Redesigning an antibody against the ribosomal silencing factor RsfS, one round at a time

Our target was the ribosomal silencing factor RsfS from an unclassified Candidatus Melainabacteria, a member of a protein family that binds the large ribosomal subunit and keeps the two subunits apart. The binder was an antibody Fv, with a heavy chain (HC) and a light chain (LC), each numbered sequentially from its first residue. Residues marked HC or LC are the binder's; all others are the target's. The structures and the binding outcomes here were all computed, and nothing was measured at the bench.

Target sequence: MGLNDLDFAFIAANAANEKKGENILLLDVSKLTVISDYFLIVTAKSIPQIEAISKHIEETLLKLNYKMISKEGFVGSNWIVLDFGNLIVHIMSEKERNYYKLERFWSNGIIIDKKKWEKAS

Starting design: VH: EVQLQESGPGLVQPSQSLSITCTVSGFSLTSNSIHWVRQSPGKGLEWLGVIGKKGKTSYNAAFISRLSISKDNSKSQVFFKMNSLQTNDTAIYFCVRLRFLDYDKAYWGQGTLVTVSA VL: DVLMTQTPLSLPVSLGDQASISCRSSQTVDDVFGLNTLEWYLQKPGQSPKLLIYKTSNRASGVPDRFSGSGSGTDFTLKISRVEAADLGVYYCFQRRLDTYTFGGGTKLEIK

The two are predicted to dock like this:
Amino acid sequence: MGLNDLDFAFIAANAANEKKGENILLLDVSKLTVISDYFLIVTAKSIPQIEAISKHIEETLLKLNYKMISKEGFVGSNWIVLDFGNLIVHIMSEKERNYYKLERFWSNGIIIDKKKWEKAS
Amino acid sequence: EVQLQESGPGLVQPSQSLSITCTVSGFSLTSNSIHWVRQSPGKGLEWLGVIGKKGKTSYNAAFISRLSISKDNSKSQVFFKMNSLQTNDTAIYFCVRLRFLDYDKAYWGQGTLVTVSA
Amino acid sequence: DVLMTQTPLSLPVSLGDQASISCRSSQTVDDVFGLNTLEWYLQKPGQSPKLLIYKTSNRASGVPDRFSGSGSGTDFTLKISRVEAADLGVYYCFQRRLDTYTFGGGTKLEIK
């Protein structure tokens, strides 16, 4: 049964992909920061898609008893953040993604290739 | 109920080391980071460092040479140690639970006064 | 290496006055959730600091709307539209930037 945080990060990435999330980036930041181990960054085309991806990730992980600690981003938001502790998920419009460029905070992070996480589903 | 309680020596002589224990309840150290902050008359609030969920630490650059933070998850205790104290290290020392999100859910201990005097 | 400069250090007011407190950071704030944000805290005598404002302008739960935060880049302001006795204390700006957390020097709001 031993799913670890990396397994849950893979599951979250696949859940985003199932809802047509774009530019899905999964980063291992466990050696860079005390904040978390994995960052998942997803681009969505519309506010309804942001909500759909957010809901799907949360529900998928909850079925595996990986509970969300907190969520930020609400009514009319083009940027939702899901905090699962050792996994942080950002779901953003293209405009917000391009403006903030979150990956710049983790330039020394390890990108986990799509080939690796897509197979874990 | 979330609680943090600091326990320290009260009085320390110059050049000695300071050890403070933060005992927490109502939450797990494996899912929460613990920060250390002090408050002094001359400098107000100063952030000192953090220990993360998996034990990684990050320290204020001004203190990194003399500060170490560790923890025992099974005892719900976080340990603060600072070497080479001087009189300007006299302060109230706090342990604090800060969350990545949920900014309103910051919980502070009561603080413990440490006086550095010959 | 973030340096936060608060002005003024002491702000005497009469009850009912507007108060304005400035904070300047040596590092740009862009209010990225949890990674690079500007916050304001109030510490009343004998109490631990309490959050007033997060991400520059968002009031924490239970904070009255007479408190407002504003600013961008490196320059930030906290305003209190009508000071009440309960508002007296020391105000701190605070920046979270990755694993680094920095308080400003504080502004004591006190009665003339």

The starting design sat across a loop, a strand surface and a helix end. In the loop, HC Val50 and HC Lys56 packed against Val34, while HC Lys54 formed salt bridges with Asp5 and Asp37. HC Phe100 covered Ile35 and Ile88, and HC Leu101 lay along Ser70, Lys71, Glu72, Val81 and Asp83. The light chain brought LC Val32, LC Phe33, LC Leu35 and LC Leu98 to a greasy, aromatic patch around Phe39, Trp79, Phe105 and Trp106, and LC Asp99 hydrogen-bonded to Thr33.

The first round tried LC Asp30→Ile/LC Lys55→Asn. If this edit was made, the binder was predicted to bind the target worse. LC Asp30 had a salt bridge with Arg104; LC Ile30 packed on Phe105 instead. LC Lys55 had no steady contact, and LC Asn55 gained little. The pose shifted, and HC Asp102 lost its hydrogen bond to Ser70. Losing a charge pair may have contributed, though the shift blurs the picture. The starting design stayed as the current lead.

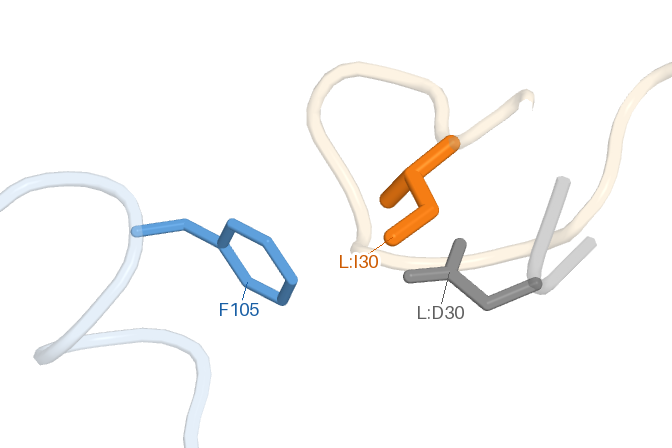
LC Asp30→Ile beside the target's Phe105, with the old binder laid onto the new pose; old side chain gray, new one orange, target residues blue. Dashes in these pictures mark polar contacts in a single prediction; the description keeps to bonds found in a majority of the models.

Next came HC Lys53→Gln/LC Leu98→Tyr. For this variant, we'd expect binding to be far weaker than the current lead's. HC Lys53 had reached the backbone of Ile35 and Gly85, and LC Leu98 had packed on Phe105 and Trp106. The model gave no dependable pose for the variant, so its new contacts can't be read. One possible reason is that glutamine is shorter than lysine and carries no charge. The lead was unchanged.

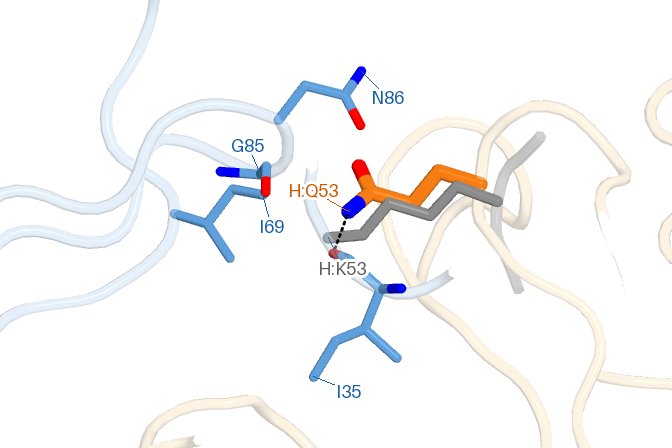
HC Lys53→Gln, with the target's Ile35, Ile69, Gly85 and Asn86.

The following round combined HC Lys54→Arg/HC Arg99→Tyr/LC Asp30→Gly/LC Asp99→Arg. In terms of binding, it was predicted to be a large step backward from the current lead. Before the edit, HC Lys54 paired with Asp5 and Asp37, HC Arg99 packed on Ile69, LC Asp30 paired with Arg104, and LC Asp99 bonded to Thr33 and the backbone of Val34. None of the replacements could be placed with confidence. LC Asp99→Arg reversed a charge, which may have hurt, but four edits can't be separated. The lead held.

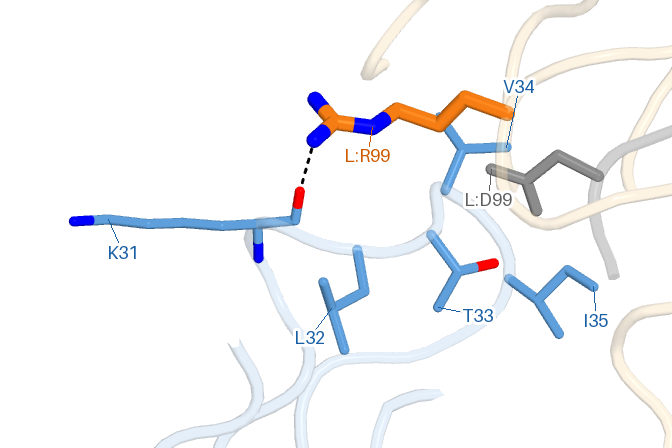
LC Asp99→Arg, with the target's Lys31, Leu32, Thr33, Val34 and Ile35.

Then we had HC Lys56→Arg/LC Val32→Phe. If this edit was made, the binder was predicted to bind the target better. HC Lys56 had packed on Val34 and bonded to the backbone of Lys31. HC Arg56 packed on Ser30 and Val34, bonded to the backbone of Thr33, and gained a salt bridge with Asp37. LC Phe32 kept Trp79 and Phe105 but gave up Tyr100 and Leu102. The added charge pair at HC 56 is a likely contributor, though LC Phe32 came with it. This variant became the current lead.

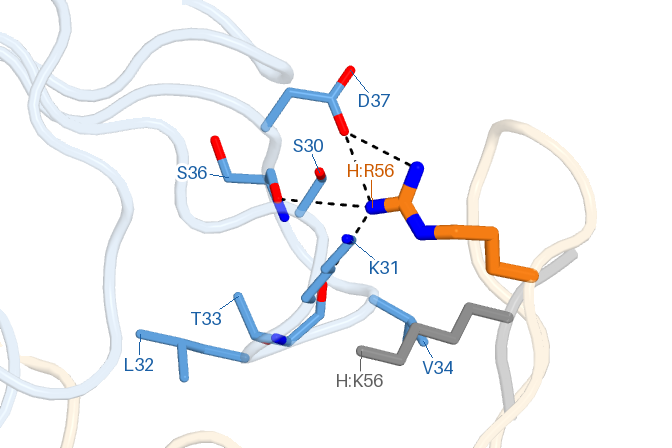
HC Lys56→Arg, with the target's Ser30, Lys31, Leu32, Thr33, Val34, Ser36 and Asp37.

On that background came HC Lys53→Phe/HC Lys54→Leu/LC Asn36→Arg/LC Leu98→Met. For this variant, we'd expect binding to be far weaker than the current lead's. HC Lys53 bonded to the backbone of Ile35, and HC Lys54 held Asp5 and Asp37. LC Leu98 now packed on Thr33, while LC Asn36 had no steady partner. The new pose was unreliable. Leucine can't form a salt bridge, so the loss of charge at HC 54 may be part of the answer. The lead stayed put.

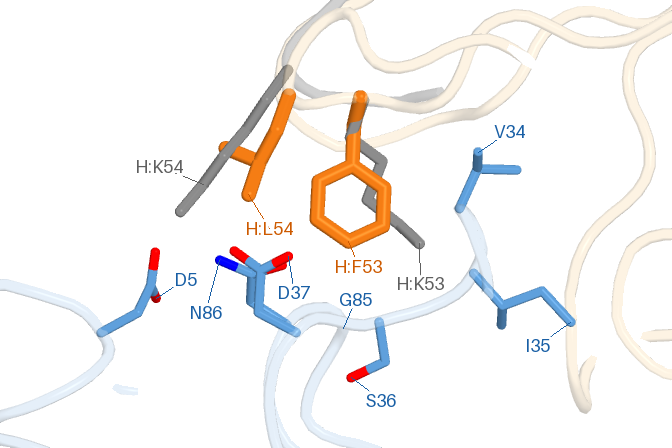
HC Lys53→Phe and HC Lys54→Leu, with the target's Asp5, Val34, Ile35, Ser36, Asp37, Gly85 and Asn86.

The next round was confined to the light chain: LC Leu35→Arg/LC Leu98→Ile. In terms of binding, it was predicted to be an improvement over the current lead. LC Leu35 had packed on Phe39; LC Arg35 turned to a salt bridge with Glu72 and packed on Trp79. LC Ile98 kept the contact with Thr33 that leucine had made. The new charge pair is the most visible change, so it may explain the gain, but the two edits were never separated. This became the current lead.

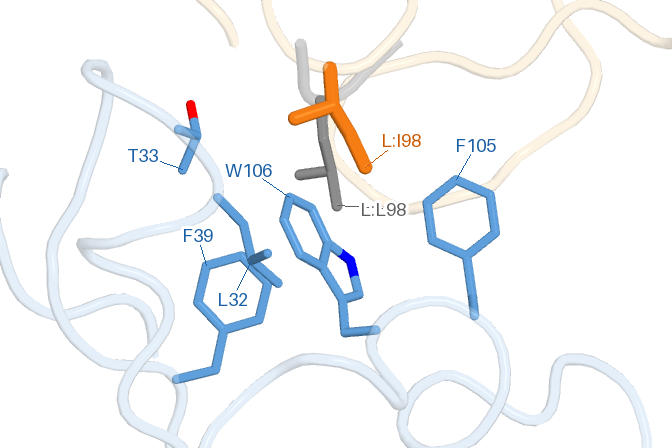
LC Leu98→Ile, with the target's Leu32, Thr33, Phe39, Phe105 and Trp106.

We then tried HC Lys53→Pro/HC Asp102→Glu/LC Arg35→Ser/LC Ile98→Leu. If this edit was made, the binder was predicted to bind the target worse. HC Pro53 packed on Ile35 but lost lysine's backbone hydrogen bond there. HC Glu102 packed on Ser70 without the hydrogen bond aspartate had made. LC Ser35 lost the salt bridge with Glu72, and LC Leu98 moved from Thr33 to Trp106. Fewer polar contacts may account for the drop. The edit was not carried forward.

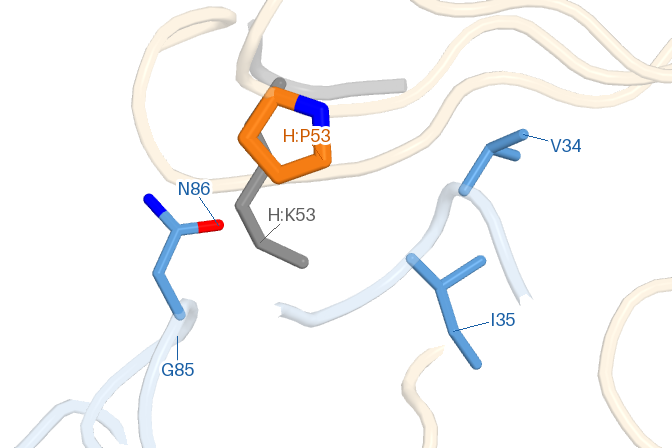
HC Lys53→Pro, with the target's Val34, Ile35, Gly85 and Asn86.

Next up was HC Ser31→Thr/HC Leu101→Gly. For this variant, we'd expect binding to be far weaker than the current lead's. HC Ser31 only grazed Ile69, but HC Leu101 covered Ser70, Lys71, Glu72, Val81 and Asp83. No trustworthy pose came back. Glycine has no side chain to cover that surface, which probably mattered. The lead remained.

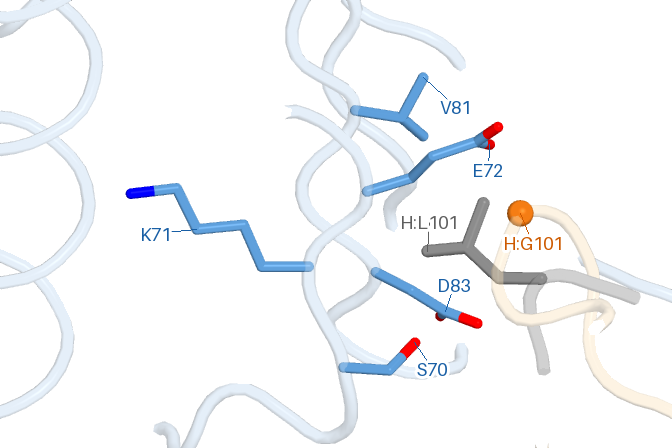
HC Leu101→Gly, with the target's Ser70, Lys71, Glu72, Val81 and Asp83.

A broader edit followed: HC Ser58→Arg/HC Phe100→Leu/LC Phe33→Tyr/LC Gly34→Lys. In terms of binding, it was predicted to be a large step backward from the current lead. HC Phe100 had packed on Ile35 and LC Phe33 on His90; HC Ser58 merely grazed Val34, and LC Gly34 had no steady contact. The variant's pose was too uncertain to interpret. Leucine removed an aromatic ring at HC 100, one possible cause among four. We kept the lead.

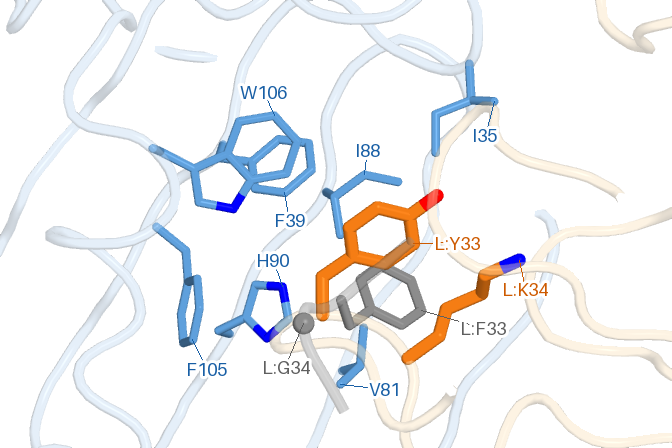
LC Phe33→Tyr and LC Gly34→Lys, with the target's Ile35, Phe39, Val81, Ile88, His90, Phe105 and Trp106.

After that came HC Arg99→Phe/LC Asp31→Trp/LC Phe32→Gln/LC Asp99→Ser. If this edit was made, the binder was predicted to bind the target much worse. LC Phe32 had packed on Phe39, and LC Asp99 had bonded to Thr33 and the backbone of Val34. HC Arg99 and LC Asp31 made only light contact, with Ile69 and Phe105. Again the pose couldn't be trusted. Polar glutamine is a poor match for an aromatic neighbour, a plausible but unproven reason. The lead survived.

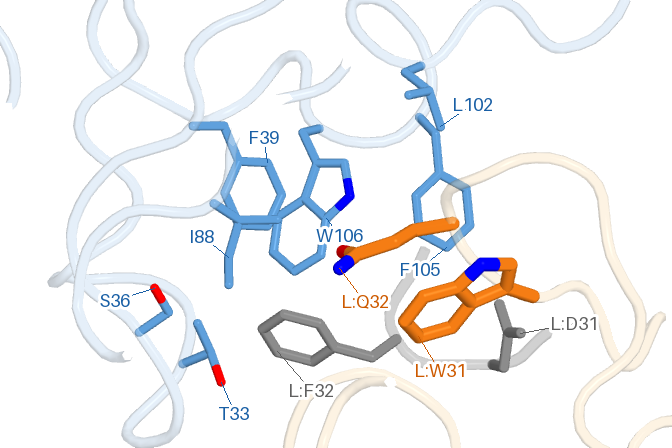
LC Phe32→Gln and LC Asp31→Trp, laid onto the earlier design's pose, with the target's Thr33, Ser36, Phe39, Ile88, Leu102, Phe105 and Trp106.

Next was HC Lys53→Ser/LC Asp30→Glu. For this variant, we'd expect binding to be far weaker than the current lead's. HC Ser53 swapped lysine's contacts with Ile35 and Gly85 for a hydrogen bond to Asn86. LC residue 30 had no steady contact before or after. HC Arg99 gained a salt bridge with Asp83, yet LC Asp99 let go of Thr33 and Val34. Those losses may have weighed in, but the contacts don't fully explain so large a drop. No change to the lead.

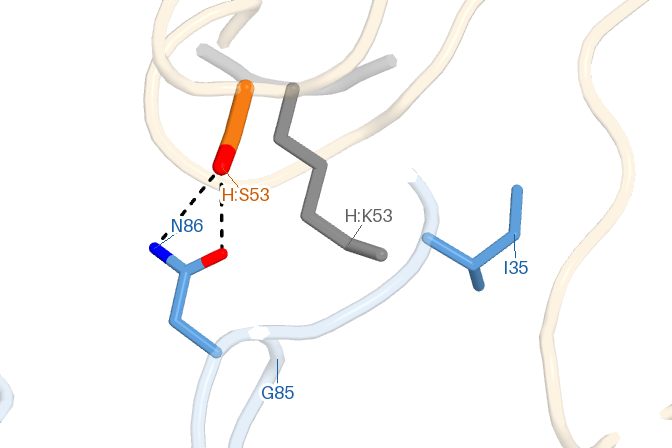
HC Lys53→Ser, with the target's Ile35, Gly85 and Asn86.

We followed with HC Ser33→Asn/HC Leu101→Val. In terms of binding, it was predicted to be a large step backward from the current lead. HC Asn33 packed on Ile35, which serine had only grazed. HC Val101 kept Glu72 and Val81 but lost Ser70, Lys71 and Asp83. Hydrogen bonds from HC Arg56, HC Asp102 and LC Asp99 also disappeared. Valine is smaller than leucine, which may explain the reduced coverage, but not necessarily the whole result. The lead was retained.

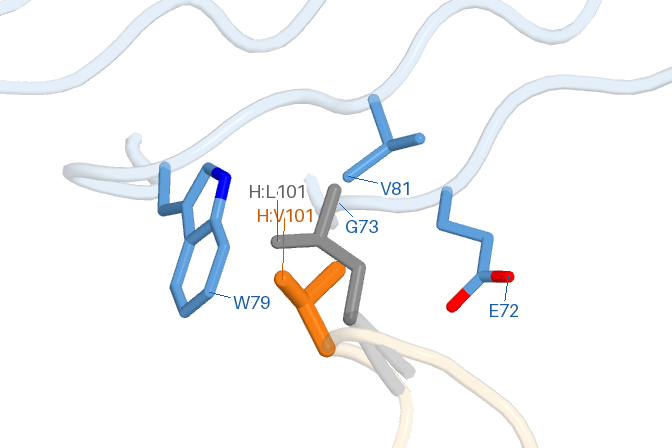
HC Leu101→Val, with the old binder laid onto the new pose and the target's Glu72, Gly73, Trp79 and Val81.

The next edit was HC Arg56→Glu/HC Phe100→Ile. If this edit was made, the binder was predicted to bind the target worse. HC Arg56 had a salt bridge with Asp37; HC Glu56 still packed on Val34 but put a like charge close to that aspartate. HC Ile100 moved from Ile35 to Asp83 and Ile88. Charge repulsion at HC 56 is a reasonable suspect, with HC Ile100 as a possible accomplice. The lead carried on.

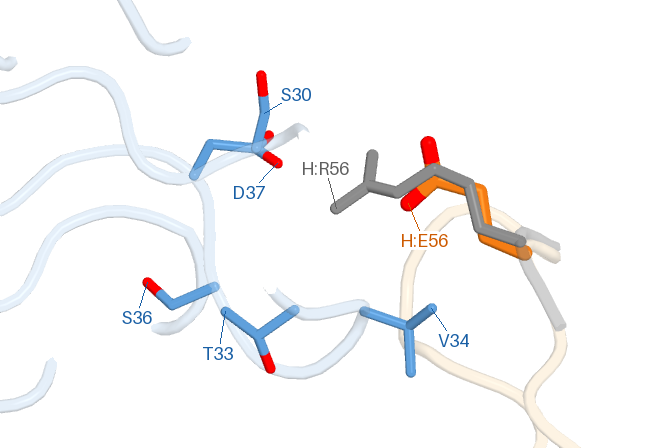
HC Arg56→Glu, with the target's Ser30, Thr33, Val34, Ser36 and Asp37.

Then came a seemingly modest pair, LC Gly34→Ser/LC Asp99→Glu. For this variant, we'd expect binding to be far weaker than the current lead's. LC Gly34 had no steady contact, while LC Asp99 held Thr33 and the backbone of Val34. With no reliable pose, we can't say what the glutamate did. It keeps the charge but is longer, so size may matter here. The lead stood.

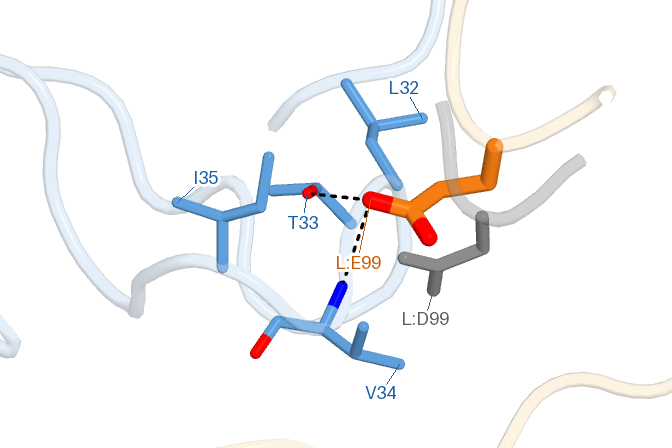
LC Asp99→Glu, with the target's Leu32, Thr33, Val34 and Ile35.

Back on the heavy chain, we tried HC Thr57→Pro/HC Phe100→Asp. In terms of binding, it was predicted to be a large step backward from the current lead. HC Thr57 only skimmed Val34, whereas HC Phe100 packed on Ile35. The pose was unclear, but putting a charged aspartate where an aromatic ring met a greasy isoleucine is a likely problem. The lead was kept.

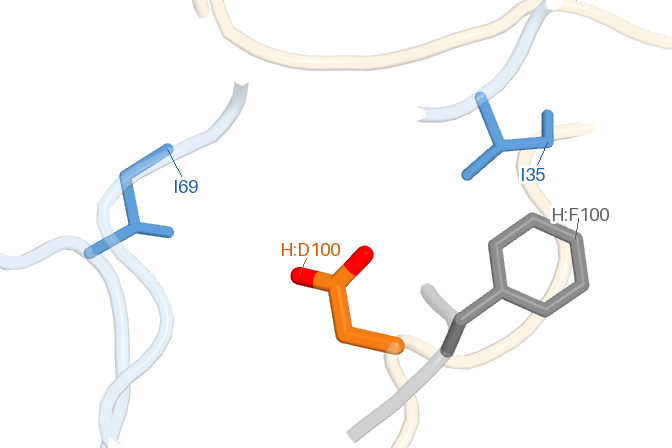
HC Phe100→Asp, laid onto the earlier design's pose, with the target's Ile35 and Ile69.

The next round held HC Phe100→Asn/LC Gly34→Asn/LC Ile98→Asn/LC Asp99→Phe. If this edit was made, the binder was predicted to bind the target much worse. HC Phe100 had packed on Ile35, LC Ile98 on Thr33, and LC Asp99 had supplied hydrogen bonds; LC Gly34 touched nothing steadily. No firm pose emerged. Two greasy side chains became polar, which may have cost packing. We went on with the same lead.

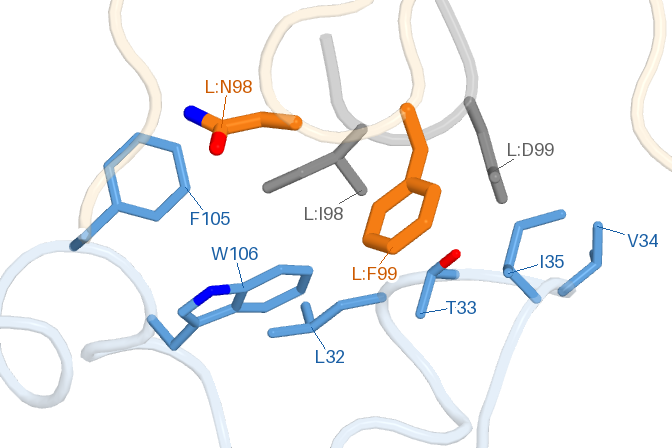
LC Asp99→Phe and LC Ile98→Asn, laid onto the earlier design's pose, with the target's Leu32, Thr33, Val34, Ile35, Phe105 and Trp106.

Then came HC Lys53→Gly/HC Phe100→Tyr/HC Leu101→Val/LC Asp30→Glu. For this variant, we'd expect binding to be stronger than the current lead's. HC Tyr100 packed on Ile35, Phe39, Val81, Ile88 and His90 and hydrogen-bonded to His90. HC Val101 lost only Asp83. HC Gly53 made slight contact, and LC Glu30 none. HC Thr30 gained a backbone hydrogen bond to Asn86, while HC Asp102 and LC Asp99 lost theirs to Ser70 and Thr33. Tyrosine offers both a ring and a polar group, a likely help, though four edits share the result. This became the current lead.

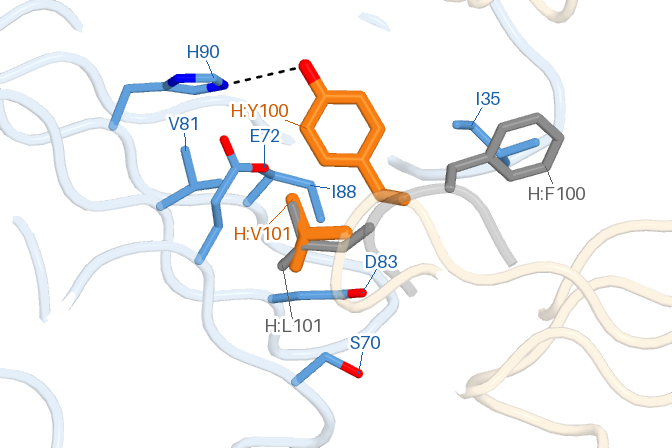
HC Leu101→Val and HC Phe100→Tyr, with the target's Ile35, Ser70, Glu72, Val81, Asp83, Ile88 and His90.

That variant was the best design overall, predicted to bind far better than the starting one.

Final design: VH: EVQLQESGPGLVQPSQSLSITCTVSGFSLTSNSIHWVRQSPGKGLEWLGVIGGKGRTSYNAAFISRLSISKDNSKSQVFFKMNSLQTNDTAIYFCVRLRYVDYDKAYWGQGTLVTVSA VL: DVLMTQTPLSLPVSLGDQASISCRSSQTVEDFFGRNTLEWYLQKPGQSPKLLIYKTSNRASGVPDRFSGSGSGTDFTLKISRVEAADLGVYYCFQRRIDTYTFGGGTKLEIK

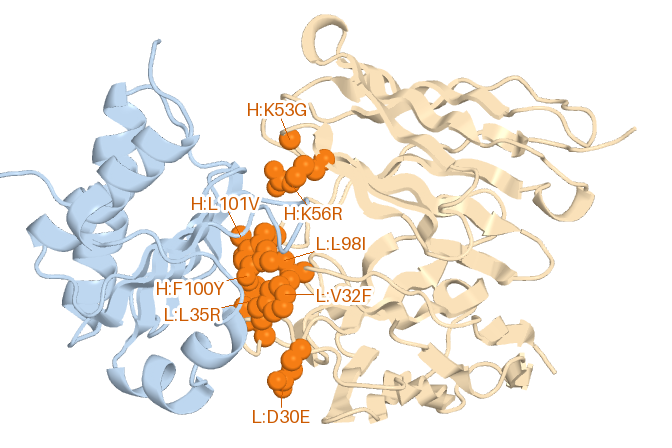
The whole final complex, target pale blue and binder pale orange, with the side chains that differ from the start as orange spheres.

So what does this target want from a binder? Near Asp5 and Asp37, the predictions favor positive charge: lysine at HC 54 and arginine at HC 56. Glutamate at HC 56 and leucine at HC 54 both appeared in weaker variants, but so did arginine at HC 54, so charge alone may not be enough.

At HC 100, facing Ile35, Val81, Ile88 and His90, they favor an aromatic side chain, with tyrosine in the best design. Leucine, isoleucine, aspartate and asparagine all came in weaker variants, always with other edits. HC 101 needs a greasy side chain: valine appeared in both a losing and a winning combination, so its neighbours matter, while glycine is best avoided.

On the light chain, phenylalanine at 32 and 33 suits the aromatic patch, arginine at 35 suits Glu72, and isoleucine at 98 suits Thr33 and its surroundings. LC Gly34 is best left alone, since every variant that replaced it was predicted to be far weaker, though never on its own. LC Asp99 calls for similar caution: every replacement tried sat in a much weaker variant, yet the best design did without its bond to Thr33. HC 53 is the least settled, with glycine in the winner and glutamine, phenylalanine, proline and serine in losing combinations.